A serine in a conserved Asp-Ser motif, the usual attachment point for the phosphopantetheine arm of acyl carrier proteins, marks the site addressed here. The target is an acyl carrier protein from Ignavibacteriota, and the binder is an antibody Fv. All structures and outcomes reflect how a computational model sees the interface, and none is a laboratory measurement.

Target sequence: MSEQKYSDLIRNFIVDNFLFGDDSQLKNDTPLFEKGIIDSTGVLELVSFIEENYKITILDDELVQDNFSSISSIEKFLQNKLNNKNS

Starting Fv: VH: EVQLVESGGGLVKPGGSLRLSCAASGFTYRTPYEHWVRQTPEKRLEWVATIRTVRGTTYFPDSVKGRFTISRDNAKNSLYLQMNSLRAEDTAVYYCARPGRLPDGFGTPGMGVWGQGTTVTVSS VL: DIVMTQTPLSLSVTPGQPASISCKSSQRLSLLGGGNAVNWYLQKPGQSPQLLIYYASNRLSGVPDRFSGSGSGTDFTLKISRVEAEDVGVYYCMQRGLLPYTFGGGTKVEIK

Backbone model:
Amino acid sequence: MSEQKYSDLIRNFIVDNFLFGDDSQLKNDTPLFEKGIIDSTGVLELVSFIEENYKITILDDELVQDNFSSISSIEKFLQNKLNNKNS
Amino acid sequence: EVQLVESGGGLVKPGGSLRLSCAASGFTYRTPYEHWVRQTPEKRLEWVATIRTVRGTTYFPDSVKGRFTISRDNAKNSLYLQMNSLRAEDTAVYYCARPGRLPDGFGTPGMGVWGQGTTVTVSS
Amino acid sequence: DIVMTQTPLSLSVTPGQPASISCKSSQRLSLLGGGNAVNWYLQKPGQSPQLLIYYASNRLSGVPDRFSGSGSGTDFTLKISRVEAEDVGVYYCMQRGLLPYTFGGGTKVEIK
């Protein structure tokens, strides 16, 4: 319960907070920073949302483009992070 | 095409307060971030404040933190900057700025559209 | 704070000749905003700044194609292939990768 659910929550947060409910152009691989959807202030809100909902701490060295460039990147990062938490 | 118009600038003594307004008109659209930027008499550009429009979270550089507040009236599509405890170094032209709109429905990152500016002079 | 250093401070250019403006950041912009979170602005005399280039190399619609941006990481360049009279003014770079957002000191472009 499970990788699809993480993606849905992250997508909904992005749509509600940055796109005003309009997800018509948003794909899982959409480059969030280049397209201007999220900037550094938006990353702080996204990180806070993730930490609160998944009960994890995101480290400063984890706040990189490879982990946060798209919904797909964030989902992959969360899967790895949550697997490590449980182990 | 959106137009941003600032107002509320003027002459004020050190320690005083001013409230700046920024009204949007024309082809308006909602934006997730709105900003204030100032230009000093030396023509240096300095970011002053950002508001996240959905949640209302605000961000400031250390130079104005605790003295300035930023707010938005969504119904009027207007942005405000409340400036308290003003100092001589706050003398500048103040611009509001927001993302522009791209044809693909997303916005330009950062400060894509700027207003005309309103002048604040702080002198004793 | 990230310092954005622009060079040169001024350019005097013969009409029709190229111009090149450098902007260097004091650290890589690769953490949250990516390495290319740099915009270029022109402030014409008596006007407010206007966006020319976003995300280092993307030209805004309506900006003439004689303007181009390049670079990544710490080194960014704005080029004007053939300077025209309407290109005079002060050019600024801005980084938006890390708070506080910071601008370069400006490069004044004049026609000889």
């Amino acid at each position: 319960m499970s990788e699809q659910k993480y993606s849905d929550l992250i997508r909904n947060f992005i749509v509600d907070n940055f796109l005003f409910g309009d997800d018509s152009q948003l794909k899982n691989d959409t480059p969030l920073f280049e397209k201007g959807i999220i900037d550094s202030t938006g990353v702080l809100e996204l990180v806070s949302f993730i930490e609160e909902n998944y009960k994890i701490t995101i480290l400063d060295d984890e706040l990189v483009q490879d982990n946060f460039s798209s919904i797909s990147s964030i989902e992959k990062f969360l899967q790895n992070k949550l697997n490590n938490k449980n182990s | 095409e959106v137009q941003l118009v600032e107002s509320g600038g003027g002459l004020v003594k050190p320690g005083g307060s001013l409230r700046l307004s920024c009204a949007a008109s024309g082809f308006t659209y909602r934006t997730p971030y709105e900003h204030w930027v100032r230009q000093t008499p030396e023509k240096r550009l300095e970011w002053v404040a950002t508001i996240r429009t959905v949640r209302g979270t605000t961000y400031f550089p250390d130079s104005v933190k605790g003295r300035f507040t930023i707010s938005r009236d969504n119904a009027k599509n207007s942005l405000y900057l409340q400036m308290n405890s003003l100092r001589a170094e706050d003398t500048a032209v103040y611009y509001c700025a927001r993302p522009g709109r791209l044809p693909d429905g997303f916005g330009t990152p950062g400060m894509g559209v700027w207003g005309q500016g309103t002048t604040v002079t702080v002198s004793s | 704070d990230i310092v954005m250093t622009q060079t040169p401070l001024s350019l005097s250019v013969t009409p029709g000749q190229p111009a090149s403006i450098s902007c260097k950041s004091s650290q890589r912009l690769s953490l949250l905003g990516g390495g290319n979170a740099v915009n270029w602005y022109l402030q014409k005399p008596g006007q407010s700044p206007q966006l020319l280039i976003y995300y280092a190399s993307n030209r805004l619609s309506g900006v003439p194609d004689r303007f181009s941006g390049s670079g990544s990481g710490t080194d960014f360049t704005l080029k004007i292939s053939r300077v025209e009279a309407e290109d005079v003014g002060v050019y600024y770079c801005m980084q938006r990768g890390l708070l506080p957002y910071t601008f370069g000191g400006g490069t004044k472009v004049e026609i000889k």

Binder residues carry H: or L: for the heavy or light chain, and target residues have no prefix. Numbering is sequential along each chain. At the start, L:Tyr101 hydrogen-bonds to the motif residues Asp39 and Ser40, while H:Tyr33 bonds to the backbone of Ile37 and Asp39. The heavy chain also covers a hydrophobic patch formed by Phe18, Leu19, Phe20 and Ile37, and makes salt bridges to Lys35 and Glu45. Each design is made from, and compared with, the best so far, called the parent.

Design 1 carries L:Tyr101→Trp in CDR-L3, and the predicted effect is positive. Tryptophan keeps the hydrogen bond to Ser40, gives up the one to Asp39, and lies against Asp39 and Thr41. Meanwhile L:Arg96 gains a salt bridge to Asp39. The broader ring may cover the motif better while the carboxylate finds a charged partner. This design becomes the parent.

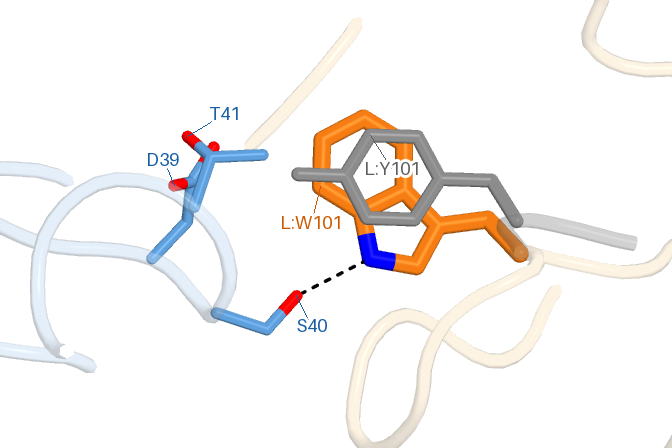
L:Tyr101→Trp beside Asp39, Ser40 and Thr41, with the old side chain gray, the new one orange and target residues blue. In every panel, a dashed line is a polar contact in that particular model; the description keeps to bonds found in a majority of the models.

Design 2 combines H:Arg55→Met in CDR-H2 with L:Leu32→Trp and L:Gly34→Thr in CDR-L1, and is predicted to diminish binding. Methionine still touches Asn17 but lacks the arginine's hydrogen bond to it and its salt bridge to Glu45. The tryptophan reaches beyond Val43 to Phe33, Leu63 and Phe68, whereas the threonine finds no stable partner. L:Gly97 gains a hydrogen bond to Ser40, but H:Tyr33 and H:Tyr59 lose theirs to the backbone of Ile37 and Thr41, respectively. The polar losses may outweigh the added hydrophobic contact, though no single edit can be blamed.

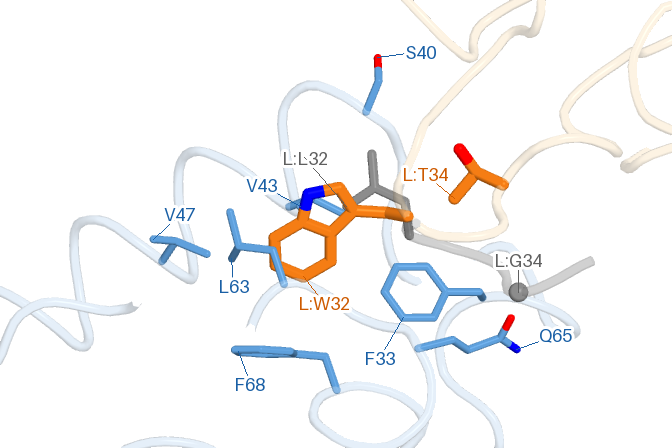
L:Leu32→Trp and L:Gly34→Thr, shown with Phe33, Val43, Leu63, Gln65 and Phe68.

In design 3, H:Gly107→Trp in CDR-H3 is predicted to boost binding greatly. The glycine only grazes Lys35 and Gly36. Tryptophan forms backbone-to-backbone hydrogen bonds with both and sets its ring against Leu19, Phe20 and Ile37. In the same loop, H:Leu102 now meets Lys35 and H:Pro109 meets Glu34, although H:Pro32 in CDR-H1 leaves Phe18. The indole probably buries hydrophobic surface that glycine leaves open, and may steady the loop in doing so. The edit is carried forward.

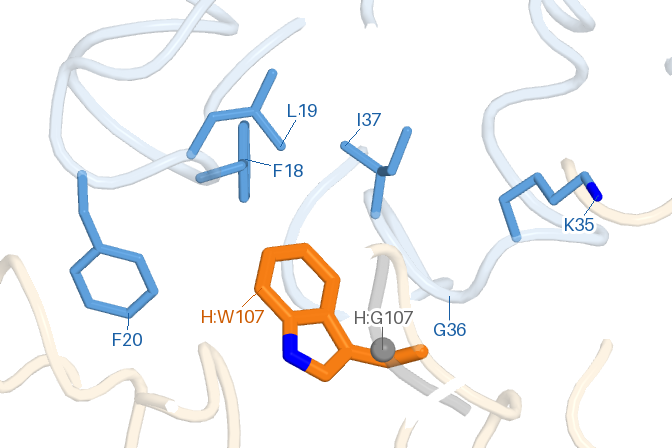
H:Gly107→Trp among Leu19, Phe20, Lys35, Gly36 and Ile37.

Design 4 introduces L:Gly97→Ser in CDR-L3, with a neutral predicted effect. Both residues make only marginal contact with Ser40, so the added hydroxyl appears to find nothing to engage. The parent is retained.

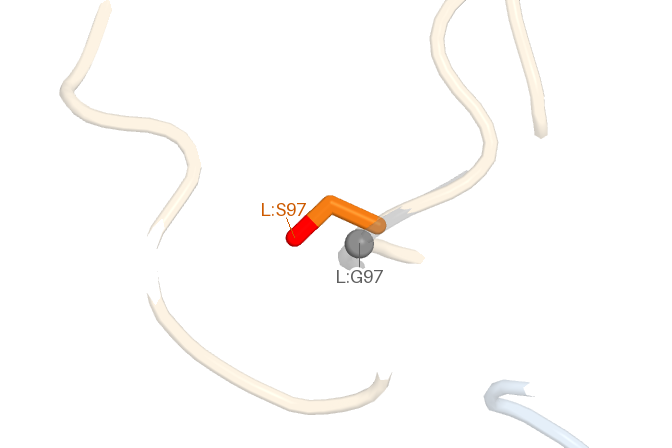
L:Gly97→Ser, with no target residue near enough to be drawn.

H:Thr57→Ala, the CDR-H2 edit in design 5, leaves predicted binding about the same. Removing the hydroxyl costs a hydrogen bond to Glu45, while H:Tyr33 gains contact with Ile37 and Ile38, and L:Leu99 with Ser40. Either the bond contributes little or these gains offset it. The parent stands.

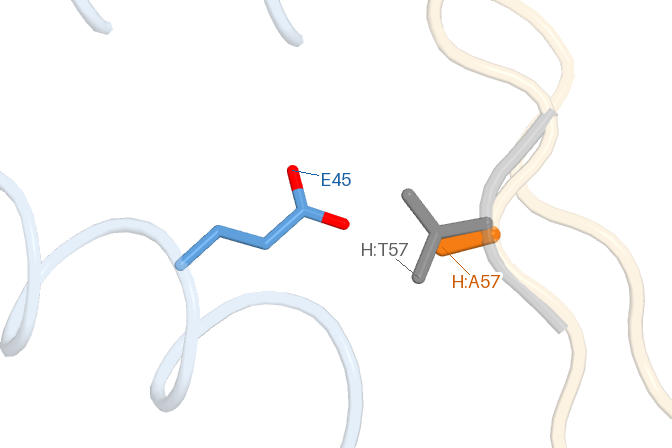
H:Thr57→Ala next to Glu45.

Design 6 makes H:Arg55→Gly in CDR-H2, and predicted binding is essentially unchanged. The salt bridge to Glu45 disappears, and glycine has no lasting contact with the target. This bridge may be dispensable because H:Arg52 also pairs with Glu45. The edit is not kept.

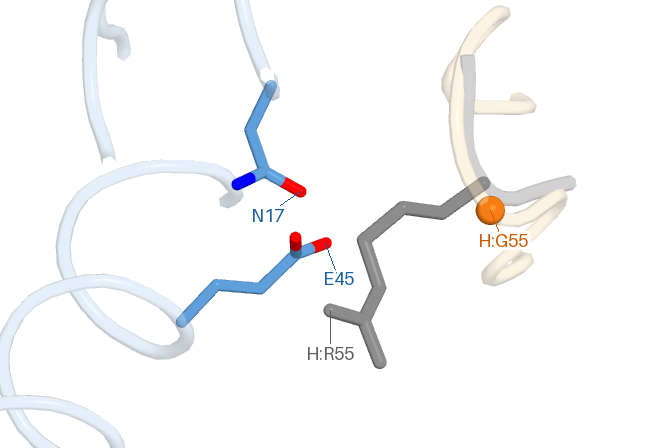
H:Arg55→Gly, shown with Asn17 and Glu45.

Design 7 joins H:Phe106→Glu in CDR-H3, L:Gly33→Thr in CDR-L1 and L:Asn58→His in CDR-L2; the predicted effect is strongly negative. In the parent, the phenylalanine nestles among Leu19, Gln25, Thr30, Lys35 and Ile37, the glycine skims Phe33 and Gln65, and the asparagine hydrogen-bonds to Glu34. The edited Fv cannot be placed reliably on the target, so its contacts are unknown. A carboxylate in a partly hydrophobic recess is a plausible cause, but the other edits may share responsibility.

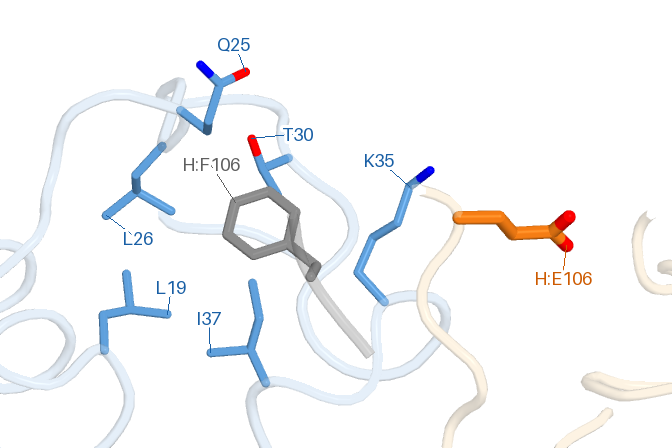
H:Phe106→Glu laid onto the parent's pose, with Leu19, Gln25, Thr30, Lys35 and Ile37.

For design 8, L:Leu99→Tyr in CDR-L3, the predicted effect is neutral. Tyrosine rests against Thr41 just as leucine does, and its ring and hydroxyl gain no new partner. The parent keeps leucine.

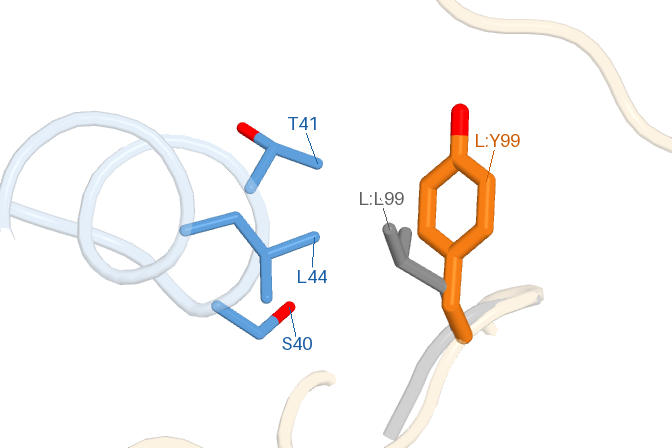
L:Leu99→Tyr near Ser40, Thr41 and Leu44.

Design 9, with H:Tyr59→Arg in CDR-H2, is predicted to bind about as well as the parent. Arginine preserves the contact with Thr41 and the hydrogen bond to its backbone. It loses the tyrosine's bond to Glu45 and, despite its charge, forms no salt bridge there. New contacts from H:Tyr33 to Ile37, H:Thr50 to Thr41 and L:Leu99 to Ser40 bring no net advantage, and the edit is dropped.

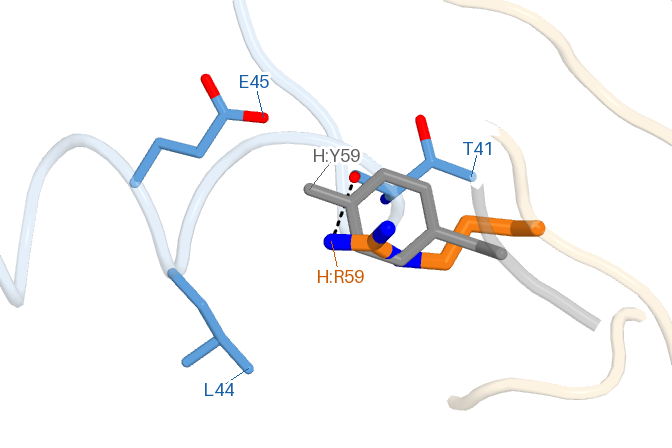
H:Tyr59→Arg alongside Thr41, Leu44 and Glu45.

In design 10, H:Val54→Ile in CDR-H2 makes no appreciable difference to predicted binding. The longer side chain adds Phe18 to the existing contacts with Asn17 and Phe20, but one more carbon probably buries too little surface to matter. Valine stays.

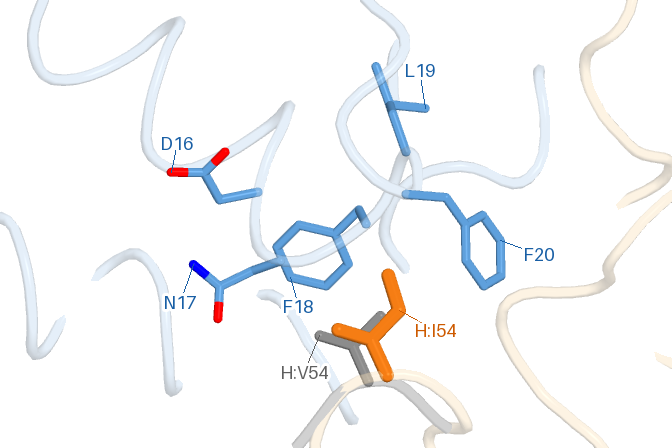
H:Val54→Ile, shown with Asn17, Phe18 and Phe20.

Design 11 brings together H:Arg52→Gln in CDR-H2, L:Gly34→Ser in CDR-L1 and L:Tyr55→Arg in CDR-L2, and is predicted to diminish binding sharply. Glutamine retains the hydrogen bond to the Asn17 backbone and the contact with Phe18, but loses the salt bridge to Glu45. The new light-chain arginine touches Glu34 without the tyrosine's contact to Phe33, and the serine, like glycine, only brushes Gln65. H:Tyr33 gains a bond to Asp39 but loses that to the Ile37 backbone, and L:Asn58 loses its bond to Glu34. The missing charge pair and aromatic contact are both likely contributors, and their effects cannot be separated.

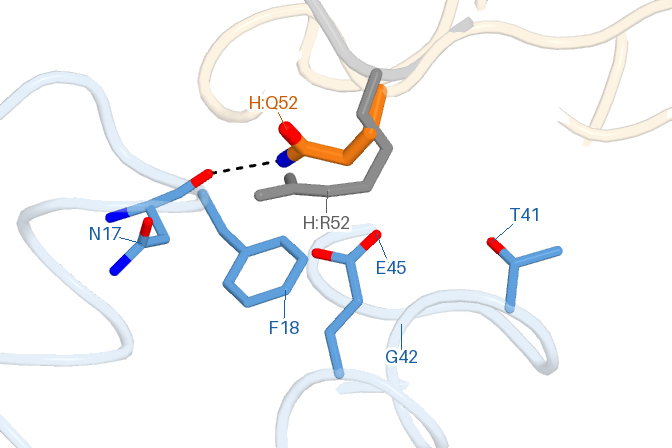
H:Arg52→Gln among Asn17, Phe18, Thr41 and Glu45.

Design 12 contains H:Thr31→Ser and H:Tyr33→Trp in CDR-H1 plus L:Gly35→Glu in CDR-L1. The predicted effect is negative. The serine and glutamate remain at the fringe, near Phe20 and Gln65 respectively. Tryptophan adds contact with Ile37 and Ile38 and hydrogen-bonds to Asp39, but the tyrosine's bonds to the backbone of Ile37 and Asp39 are gone. This suggests that a well-placed hydroxyl matters more here than ring size, although the edit is not tested alone.

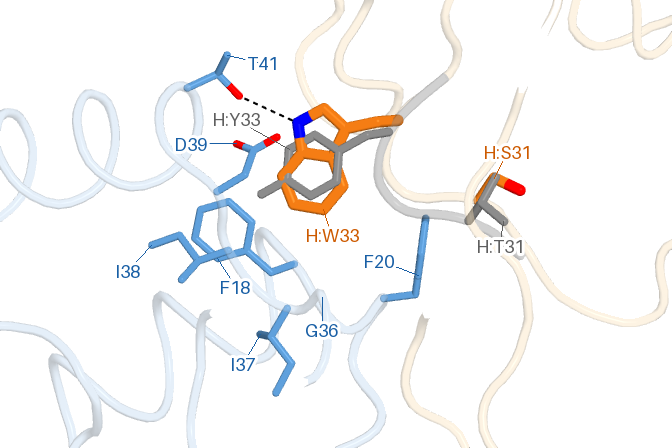
H:Tyr33→Trp and H:Thr31→Ser, shown with Phe18, Phe20, Ile37, Ile38 and Asp39.

With L:Gly97→Asp in CDR-L3, design 13 shows no clear change in predicted binding. Aspartate engages Ser40 as faintly as glycine does. Added contacts between H:Tyr33 and Ile37 and between L:Trp101 and Ser40 do not shift the outcome, and the parent remains.

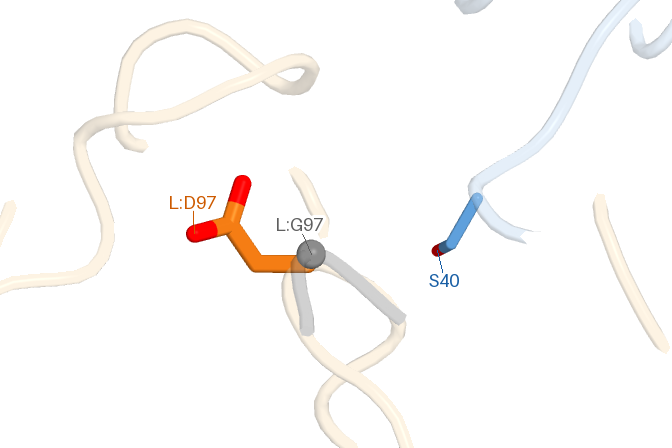
L:Gly97→Asp next to Ser40.

Design 14 makes H:Trp107→Pro in CDR-H3, and the predicted effect is large and negative. Proline loses the contacts with Leu19, Phe20 and Ile37 and the backbone bonds to Lys35 and Gly36. H:Tyr33 also loses its bonds to the target backbone and H:Leu102 leaves Lys35, and new contacts from H:Pro32 to Phe18 and L:Leu31 to Val43 do not compensate. Proline lacks a backbone NH and, like the original glycine, is probably too small to cover the patch. Tryptophan is retained.

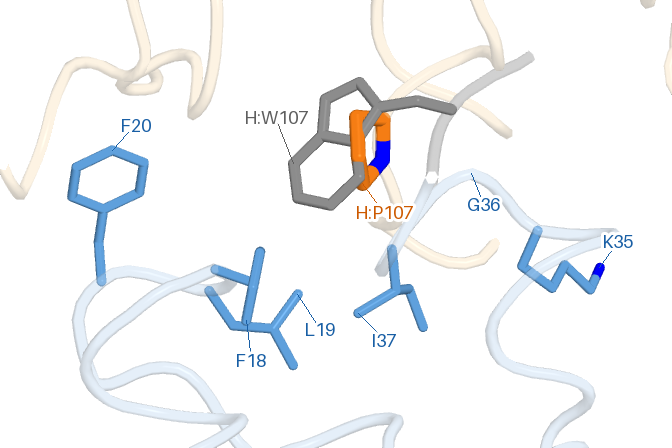
H:Trp107→Pro among Leu19, Phe20, Lys35, Gly36 and Ile37.

L:Ser30→Glu in CDR-L1 gives design 15, which is predicted neither to boost nor to diminish binding. Serine is only loosely in touch with Leu63 and Val64, and glutamate makes no persistent contact, so little seems to be at stake. The edit is set aside.

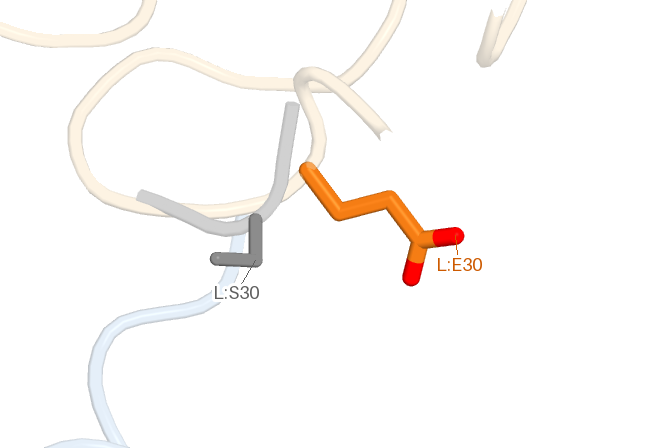
L:Ser30→Glu, with no target residue within drawing range.

Design 16 pairs H:Tyr59→Gln in CDR-H2 with L:Leu31→Phe and L:Leu32→Val in CDR-L1, for a neutral predicted effect. Glutamine stays against Thr41 but forfeits the hydrogen bonds to its backbone and to Glu45. Phenylalanine meets Ser40, Val43 and Leu63, where leucine hardly reaches the target. Valine adds Phe33, Phe68 and a backbone bond with Leu63, and further contacts appear at Ile38, Ser40 and Thr41. Gains and losses may cancel, and the parent is unchanged.

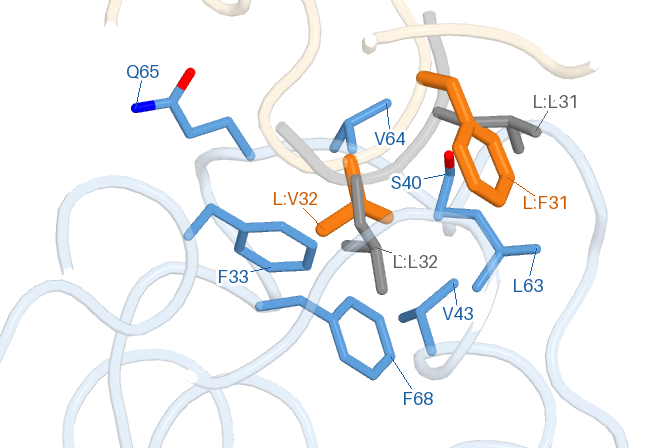
L:Leu32→Val and L:Leu31→Phe, shown with Phe33, Ser40, Val43, Leu63 and Phe68.

In design 17, L:Ser30→Leu in CDR-L1 leaves predicted binding level with the parent. The glancing contact shifts from Leu63 and Val64 to Val64 and Gln65, and L:Leu32 gains a backbone bond with Leu63. Leucine, like glutamate, seems too peripheral here to count, and it is not kept.

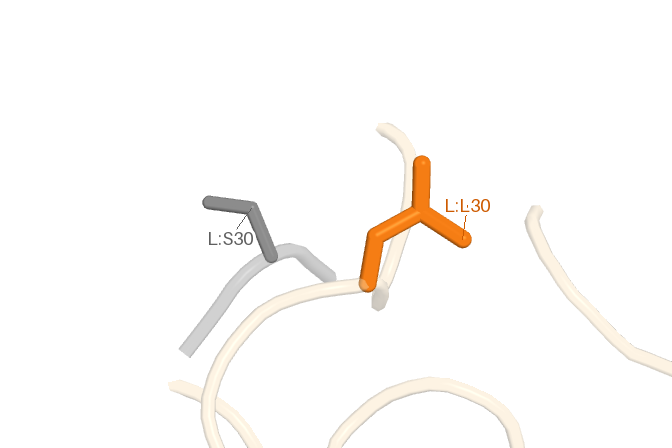
L:Ser30→Leu, with no target residue close enough to show.

Design 18 combines H:Thr57→Ala and H:Tyr59→His in CDR-H2 with L:Gly97→Ser in CDR-L3, and is predicted to boost binding. Both heavy-chain positions lose their hydrogen bonds to Glu45, and histidine touches Thr41 without bonding to its backbone. The backbone of L:Ser97 now hydrogen-bonds to Ser40, H:Tyr33 gains contact with Ile37 and Ile38, and L:Leu32 forms a backbone bond with Leu63. Because the alanine and serine edits are each neutral alone, the gain may come from histidine or from the combination; the contacts do not settle which. All three edits are kept.

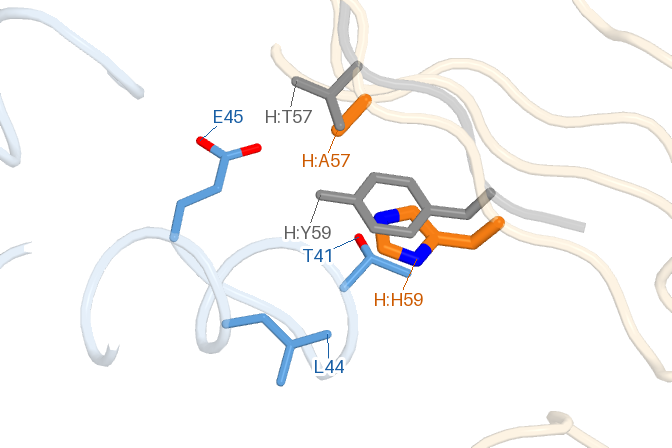
H:Tyr59→His and H:Thr57→Ala beside Thr41, Leu44 and Glu45.

Design 18 is the best overall, carrying H:Thr57→Ala, H:Tyr59→His, H:Gly107→Trp, L:Gly97→Ser and L:Tyr101→Trp. Its interface is modelled with confidence, and the predicted effect relative to the start is strongly positive.

Final Fv: VH: EVQLVESGGGLVKPGGSLRLSCAASGFTYRTPYEHWVRQTPEKRLEWVATIRTVRGATHFPDSVKGRFTISRDNAKNSLYLQMNSLRAEDTAVYYCARPGRLPDGFWTPGMGVWGQGTTVTVSS VL: DIVMTQTPLSLSVTPGQPASISCKSSQRLSLLGGGNAVNWYLQKPGQSPQLLIYYASNRLSGVPDRFSGSGSGTDFTLKISRVEAEDVGVYYCMQRSLLPWTFGGGTKVEIK

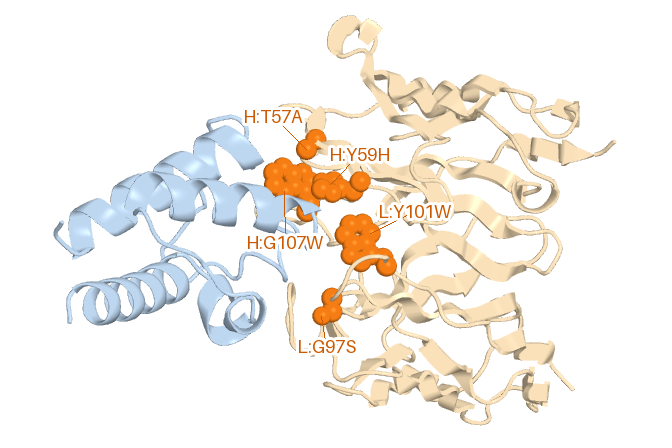
The whole final complex, with the target pale blue, the binder pale orange and side chains that differ from the start as orange spheres.

Against this target, the predictions favor aromatic cover of the hydrophobic patch together with hydrogen bonds along the stretch from Lys35 to Ser40. The clearest preferences, each isolated by a single edit, are H:Trp107 over Leu19, Phe20 and Ile37, and L:Trp101 over Asp39, Ser40 and Thr41. Combined edits suggest, less firmly, keeping the nonpolar ring of H:Phe106, the backbone-binding hydroxyl of H:Tyr33, the positive charge of H:Arg52 facing Glu45, and the ring of L:Tyr55 beside Phe33. H:Ala57, H:His59 and L:Ser97 are favored as a set.

With H:Arg52 in place, further polar links to Glu45 appear optional, and the larger side chains tried at L:Ser30, L:Leu99 and H:Val54 bring no predicted gain. The predictions argue against glycine or proline in place of H:Trp107 and, more tentatively, against a charge in place of H:Phe106 or extra bulk that costs H:Tyr33 its hydrogen bonds to the target backbone.